# Fitting a minibinder to rebeccamycin O-methyltransferase

The binding surface on rebeccamycin O-methyltransferase combines a largely nonpolar helix, strands bearing both hydrophobic and charged side chains, and neighbouring loops. A 65-residue, three-helix minibinder covers it. All structures and binding effects here are computed, with no experimental measurement behind them.

Target sequence: MKLNPFEKKLVQHPLRFWLQNHVEARLLTSMMPKPMPSCERALEIGCGFGNGIQLIREHFGAGHITVIDIDTEMVAAAQSRWQARPQGIKGLSFSVADATRLPFADSQFDIVFDFAVFHHIPDWQTAIKEVERVIKPNGYFVVEDLYRAAICNPLSRRLFEHPQQHRFNHSELLTVMRKTGFKIVCDRNVFNLAGMVLAQKVSG

Starting binder: MVEQLRNVVDNATDSDDTIIDTLFFALLFIREAEYLGISTSRIFRLTARFMRRHEPAARRALFGQ

A model of the two together, with the target as the first chain:
């Protein structure tokens, strides 16, 4: 079901922004080494409305943020929203891209973010390989995502028609990340329904 | 999705980890609803009710008070 005009106003609800700044950002930054390493060049996979940019800039201190989405309309909307701000899109790059074939050279980013997008990617394992490729040596991959149990139950399948066979759980995610070349620095399994992972690219 | 969140909210204890995990889970559902273009109203109402119901524990979990 699509949002009506009134419900679209609620997308920017004060509670929504409060949760991002006081719960999500606090949980994610608490996983990082202290003092926090440089996160100057960041990539966000699956930009949505562009709300993740605020988190990455304000709480991780990124100087340049690249955001991608495979959905052309999402990228256009996010870019338009940020163009309308006083600073415009300074320090931001928007691109339509497939996460399984990232249009970036090797070792470009200090940190890469998944904000609940990888469960939408059928070939998520190839996407993790691409993330590892574009992260600098010793750079970070921050994951927060919804697991199979949250999105593939009988009711959820009826309402959203999510593909079940390309979903993952916490253990499967960690296994693939380790096989790809990441060391798991910190992880949190939330009710087997969702989770957070901080992974670091092993040099070599 | 909303039923999953209601179950989590209804069964939550006052432990710090449970409060924080419940709020995190709710935010992920808000992100999912935004991405799919579906209403976030029920998710927000459940989350707000949870925060009010658990207000003393939520203050301790988030701010150490």
């Amino acid at each position: 079901m699509k949002l009506n005009p009134f419900e679209k106003k609620l997308v920017q609800h004060p509670l929504r922004f409060w949760l991002q700044n006081h719960v999500e950002a606090r949980l994610l930054t608490s996983m990082m080494p202290k003092p926090m390493p440089s996160c100057e060049r960041a990539l966000e996979i699956g930009c949505g409305f562009g709300n993740g940019i605020q988190l990455i800039r304000e709480h991780f201190g990124a100087g340049h943020i690249t955001v991608i989405d495979i959905d052309t309309e999402m990228v256009a909307a996010a870019q338009s929203r940020w163009q309308a701000r006083p600073q415009g899109i300074k320090g931001l790059s928007f691109s339509v891209a497939d996460a399984t074939r990232l249009p970036f050279a090797d070792s470009q980013f200090d940190i890469v973010f998944d904000f609940a997008v990888f469960h939408h990617i059928p070939d998520w394992q190839t996407a993790i390989k691409e993330v590892e490729r574009v992260i600098k040596p010793n750079g970070y991959f921050v994951v927060e995502d919804l697991y199979r149990a949250a999105i593939c139950n009988p009711l959820s399948r009826r309402l959203f028609e999510h593909p079940q066979q390309h979903r993952f759980n916490h253990s499967e995610l960690l296994t693939v990340m380790r096989k790809t070349g990441f060391k798991i620095v910190c992880d949190r399994n939330v009710f087997n329904l969702a989770g957070m992972v901080l992974a670091q690219k092993v040099s070599g | 999705m909303v039923e999953q969140l209601r179950n989590v909210v209804d069964n939550a204890t006052d432990s710090d980890d449970t409060i924080i995990d419940t709020l995190f889970f709710a935010l992920l559902f808000i992100r999912e609803a935004e991405y799919l273009g579906i209403s976030t109203s029920r998710i927000f109402r459940l989350t707000a009710r949870f925060m009010r119901r658990h207000e003393p524990a939520a203050r301790r979990a988030l701010f150490g008070q």

Each variant is made from, and compared with, the best design so far, called the incumbent. Target residues are labelled as such; all others are the binder's.

## Around the target's strands

At the start, Asp21 forms a salt bridge with target Arg188, while Ser41 has no stable contact. Can you order Asp21Trp/Ser41Tyr without worrying about losing binding?

Result: No, predicted binding drops sharply. No reliable bound arrangement emerges, so contacts cannot show which mutation is responsible.

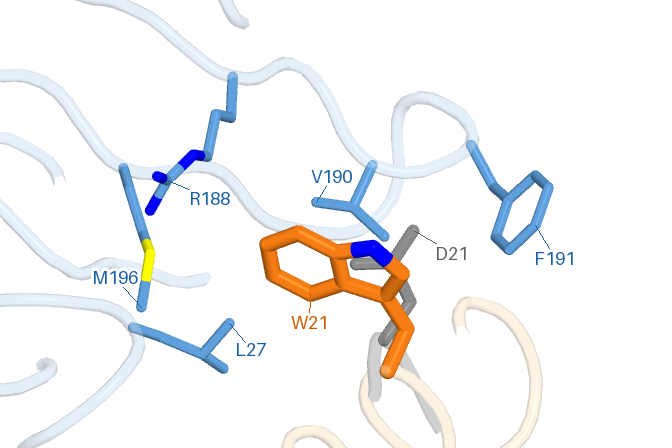
Asp21Trp, with the old side chain gray and the new orange, near target Arg188, Val190 and Phe191 in blue. In every panel, a dashed line is a polar contact in that particular model; the text follows the consensus of the predictions, so the two can differ.

Asp17 also pairs with target Arg188, and Thr22 grazes target Phe191. Does Asp17Glu/Thr22Trp gain affinity?

Result: No, predicted affinity falls. Glu17 keeps the salt bridge and Trp22 rests against target Phe191, leaving the loss unexplained.

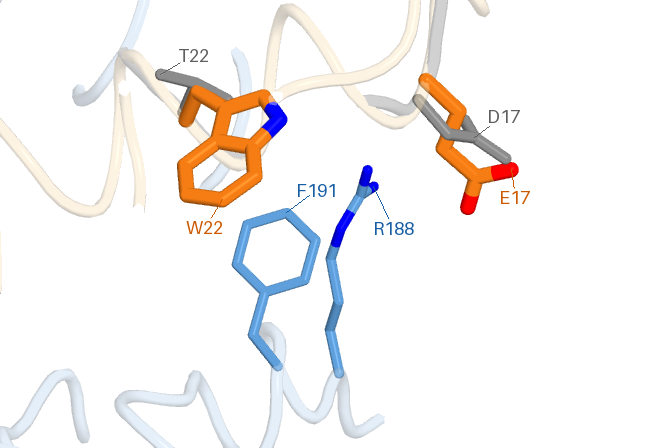
Asp17Glu/Thr22Trp beside target Arg188 and Phe191.

Met1 lies against target Phe160. Is Met1Val/Asp17Gln, which also removes the charge at position 17, worse at binding than the incumbent?

Result: No, they are predicted to be comparable. Val1 has no lasting contact and Gln17 only brushes target Arg188, suggesting that both original interactions are dispensable.

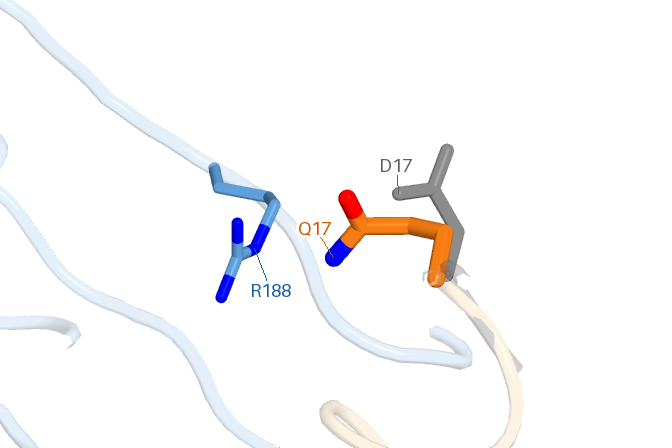
Asp17Gln beside target Arg188.

Besides its salt bridge, Asp21 touches target Val190 and Phe191; Leu28 lies along target Glu144, Asp145 and Leu146. Is Asp21Phe/Leu28Asn neutral for binding?

Result: Yes, it is modelled as neutral. Both salt bridges to target Arg188 disappear, but Phe21 meets target Leu27, Arg188, Val190 and Met196, and Asn28 hydrogen-bonds to target Glu144. These gains may offset the losses.

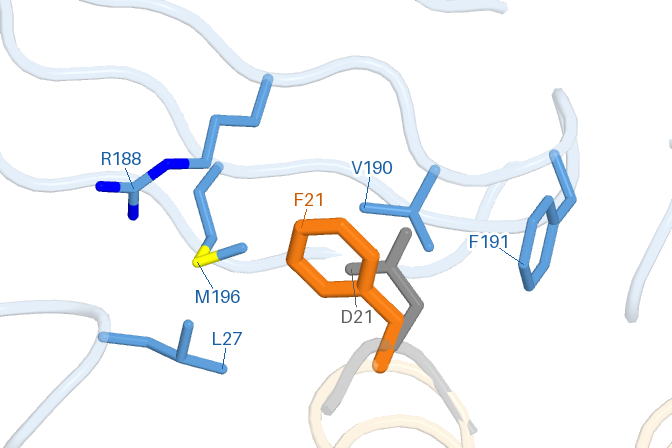
Asp21Phe among target Leu27, Arg188, Val190 and Met196.

## Along the central helix and its flanks

Ile20 touches target Leu27, while Phe44 covers target His13, Leu15 and Arg16. Can you order Ile20Leu/Phe44Ile and expect to keep binding?

Result: No, binding is predicted to drop. Leu20 keeps its partner, but Ile44 loses contact and the binder shifts, bringing its first helix against target Trp18. Position 44 may help hold the binder in place.

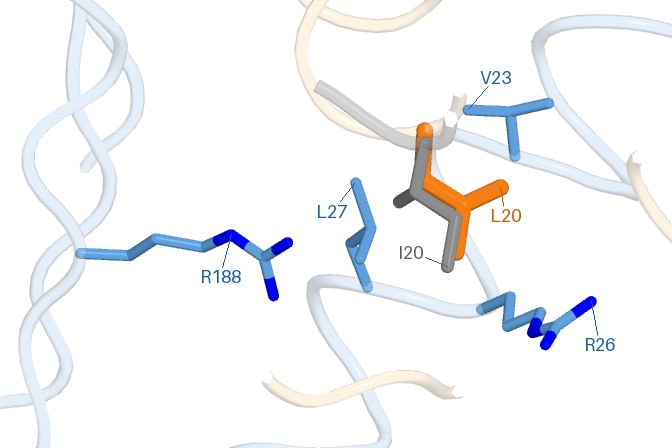
Ile20Leu near target Val23, Arg26 and Leu27.

Return to Asp17, paired with target Arg188, and Leu28, on the strand around target Asp145. Does Asp17Arg/Leu28Met raise affinity?

Result: Yes, predicted affinity improves, and this becomes the incumbent. Arg17 lies against target Arg188 despite their like charges, and Met28 contacts target Glu144 and Leu146. Flexible methionine may fit this partly polar site better, though neither mutation is tested alone.

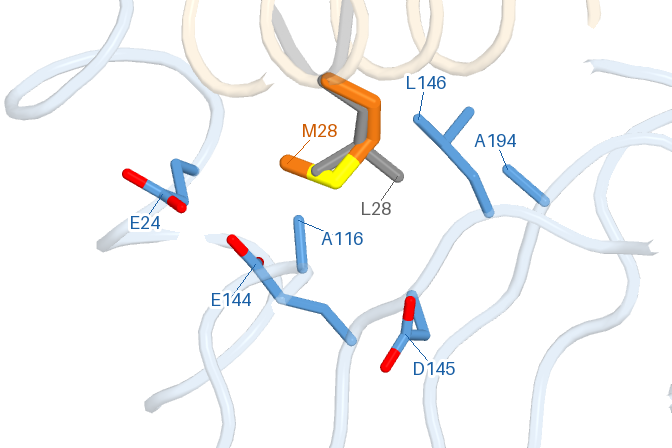
Leu28Met facing target Glu144, Asp145 and Leu146.

Tyr35 hydrogen-bonds to target Asp69 and touches target Gly48, Met74 and His120; Met51 rests on target Trp18. Does Tyr35Leu/Met51Glu bind worse than the incumbent?

Result: Yes, it is predicted to be far worse, with no dependable placement on the target. Losing tyrosine's polar tip or putting a charge against tryptophan could each be costly.

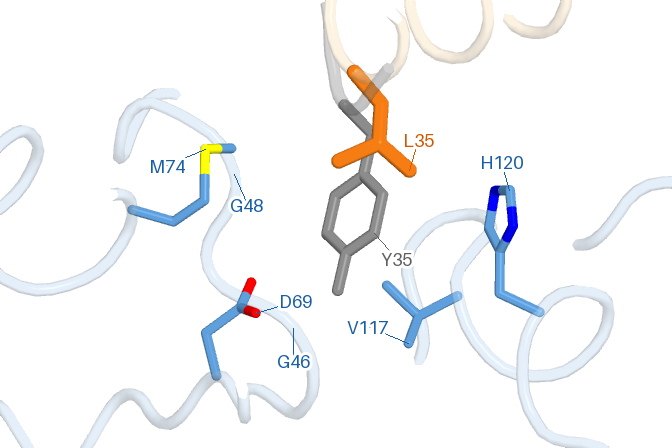
Tyr35Leu near target Gly48, Asp69, Met74 and His120.

Arg17 sits against target Arg188, and Leu36 just reaches target His120. Is Arg17Glu/Leu36Ser a neutral change?

Result: No, it is computed to be detrimental. Glu17 and Ser36 only skim those same partners. The opposite charge yields no salt bridge, and lost packing at position 17 or lost hydrophobic bulk at 36 is only a tentative explanation.

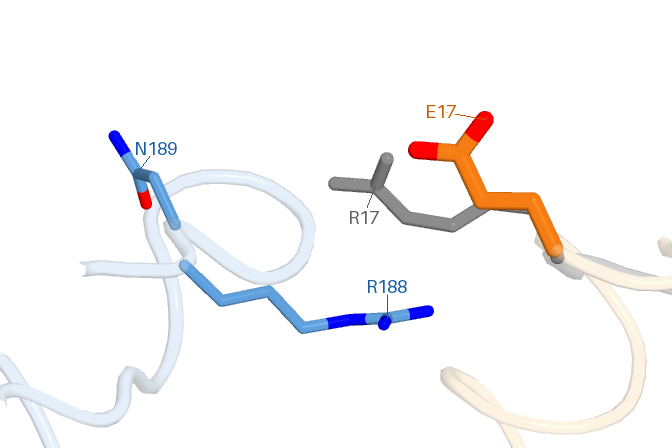
Arg17Glu beside target Arg188 and Asn189.

Phe24 nestles among target Leu27, Glu144, Val190, Gly195 and Met196, a turn away from Asp21's salt bridge. Is Asp21Gly/Phe24Tyr safe to order?

Result: No, expect a large loss of binding. Gly21 loses contact, Tyr24 hydrogen-bonds to target Glu144 but leaves target Val190, and the binder shifts. Glycine may loosen the helix, and the added hydroxyl may displace the ring.

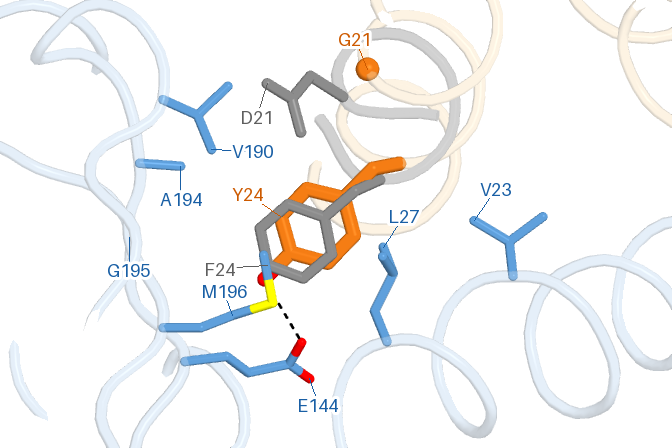
Asp21Gly/Phe24Tyr near target Leu27, Glu144, Val190 and Met196.

Phe29 touches target Leu146, while Ala48 has no steady partner. Does Phe29Leu/Ala48Lys gain affinity?

Result: Yes, modelled affinity improves, and both mutations carry forward. Leu29 still reaches target Leu146, and Lys48 meets target Leu15. Leucine apparently suffices, while lysine's long hydrocarbon stem may add useful packing.

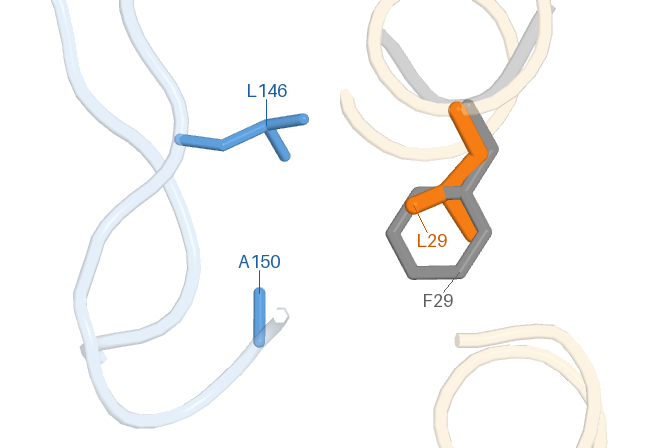
Phe29Leu near target Leu146 and Ala150.

## The edges of the interface

Gln4 hydrogen-bonds to the backbone of target Ala149; Phe25 contacts target Leu146, Ala150 and Leu193. Is Gln4Arg/Phe25Leu a poorer binder than the incumbent?

Result: No, predicted binding is comparable. Arg4 adds a hydrogen bond to the backbone of target Cys152, while Leu25 keeps only target Leu193. The effects may cancel, or both may be small.

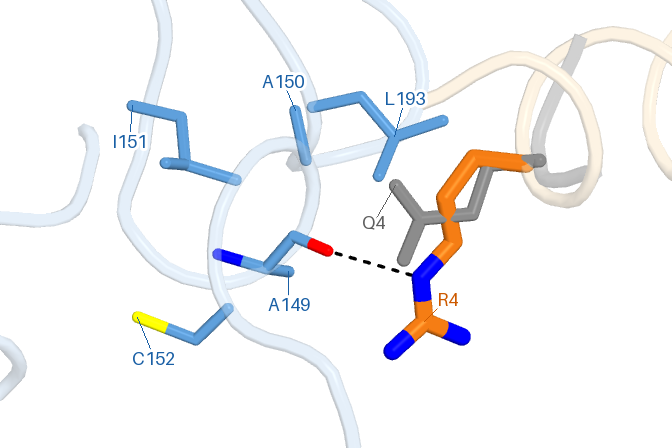
Gln4Arg near target Ala149, Cys152 and Leu193.

Phe44 now lies against target Leu15 and Arg16, and Ala58 makes no stable contact. Is Phe44Glu/Ala58Ile neutral for binding?

Result: No, it is predicted to be beneficial and becomes the incumbent. Glu44 hydrogen-bonds to target His13 while still touching target Leu15, and Ile58 grazes target Trp18. Ile30 also gains contact with target Leu15 and Arg16. The hydrogen bond plausibly helps, though its contribution is not isolated.

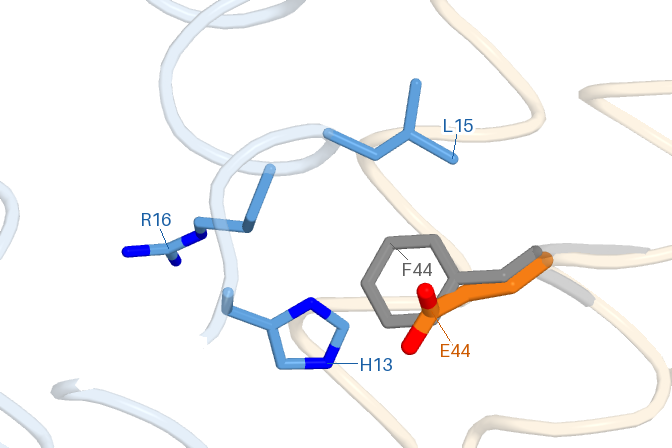
Phe44Glu beside target His13, Leu15 and Arg16.

With Leu29 on target Leu146 and Glu44 bonded to target His13, can you order Leu29Gln/Glu44Asp without sacrificing binding?

Result: Yes, binding is expected to hold steady, and the incumbent stays. Gln29 loses its contact, which seems expendable, while the shorter Asp44 preserves the hydrogen bond.

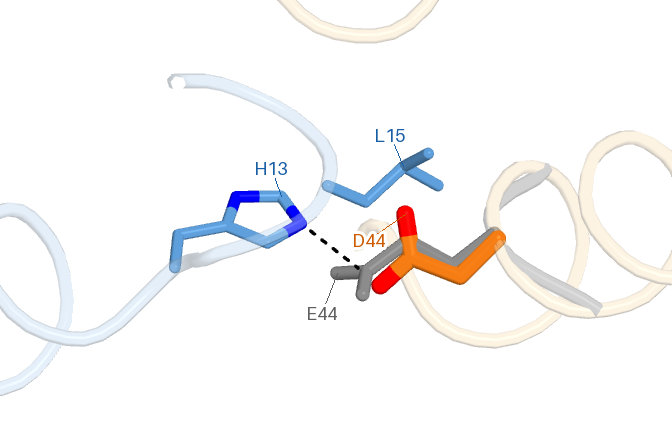
Glu44Asp beside target His13 and Leu15.

Arg17 touches target Arg188 and now hydrogen-bonds to the backbone of target Asn189; Phe25 retains its nonpolar partners. Does Arg17Asp/Phe25Leu increase affinity?

Result: No, predicted affinity is about the same. Asp17 restores the salt bridge, and Leu25 again contacts only target Leu193. A ring at position 25 appears optional.

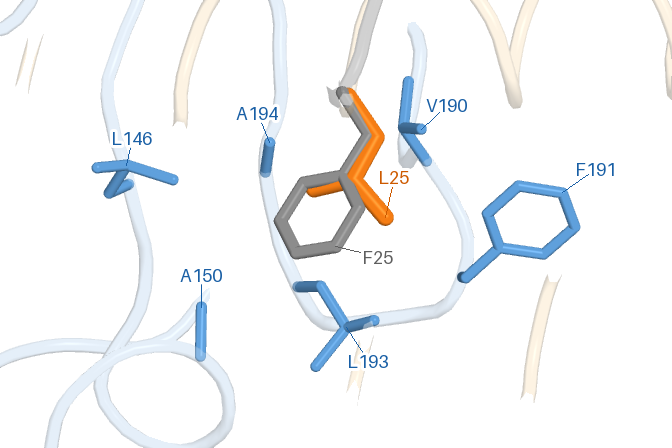
Phe25Leu among target Leu146, Ala150 and Leu193.

Gln4 bonds to the backbone of target Ala149 and touches target Leu193, whereas Arg42 has no regular partner. Does Gln4Ala/Arg42Glu bind worse than the incumbent?

Result: No, the two are modelled as comparable. Ala4 still meets target Leu193 and Glu42 stays unengaged, so the lost hydrogen bond probably matters little.

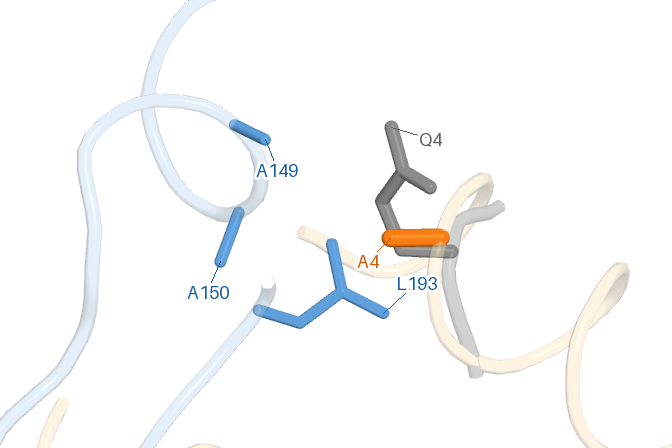
Gln4Ala near target Ala149, Ala150 and Leu193.

## The target's histidine pair

Glu32 hydrogen-bonds to target His119 and His120, and Tyr35 rests on target Met74 and His120. Is Glu32Arg/Tyr35Lys a neutral change?

Result: Yes, it is predicted to be neutral. Arg32 keeps a hydrogen bond to target His119 but approaches the positive target Arg167. Lys35 retains tyrosine's packing and forms a salt bridge with target Asp69, which may balance that repulsion.

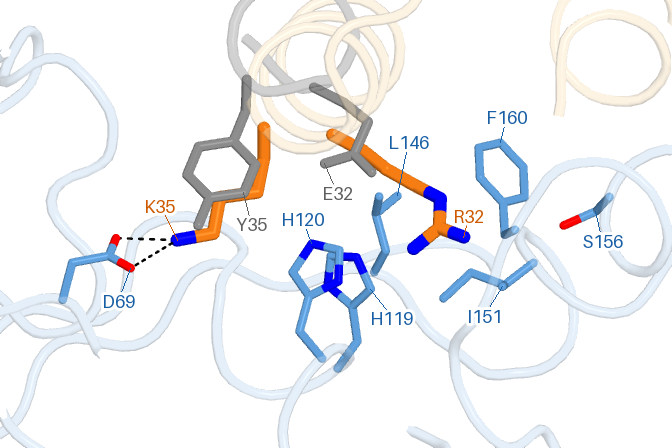
Glu32Arg/Tyr35Lys near target Asp69, His119 and His120.

## The whole interface

The best design carries Asp17Arg/Leu28Met/Phe29Leu/Phe44Glu/Ala48Lys/Ala58Ile. It is predicted to bind far better than the start, with a confidently modelled interface.

Final binder: MVEQLRNVVDNATDSDRTIIDTLFFALMLIREAEYLGISTSRIERLTKRFMRRHEPAIRRALFGQ

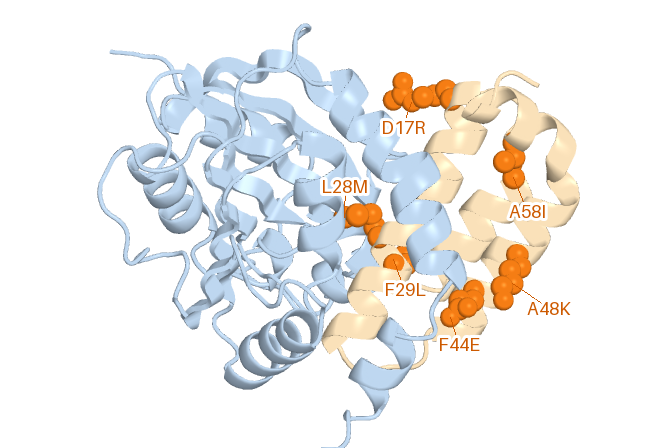
The final complex, with the target pale blue, the binder pale orange and side chains that differ from the start as orange spheres.

The predictions favor a central helix with a hydrophobic face: Ile20, Leu23 and Leu27 against the target's nonpolar helix, and Phe24, Met28 and phenylalanine or leucine at 25 toward its strands. Charged residues complete the fit, with Arg31 pairing with target Glu24 and Glu144, and Glu34 with target Arg16, though neither is varied here.

They also favor an acidic side chain at 44 that reaches target His13, long side chains at 48 and 51 over target Leu15, and a long, polar-tipped residue at 35. Position 21 accepts aspartate or, alongside Asn28, phenylalanine, while positions 4 and 29 are tolerant.

Because mutations come in pairs, the warnings apply to pairs too. The predictions most disfavor Trp21 with Tyr41, Gly21 with Tyr24, and Leu35 with Glu51. Leu20 with Ile44 also loses ground, as do both variants containing Glu17, so a complementary charge alone is no guarantee of better predicted binding.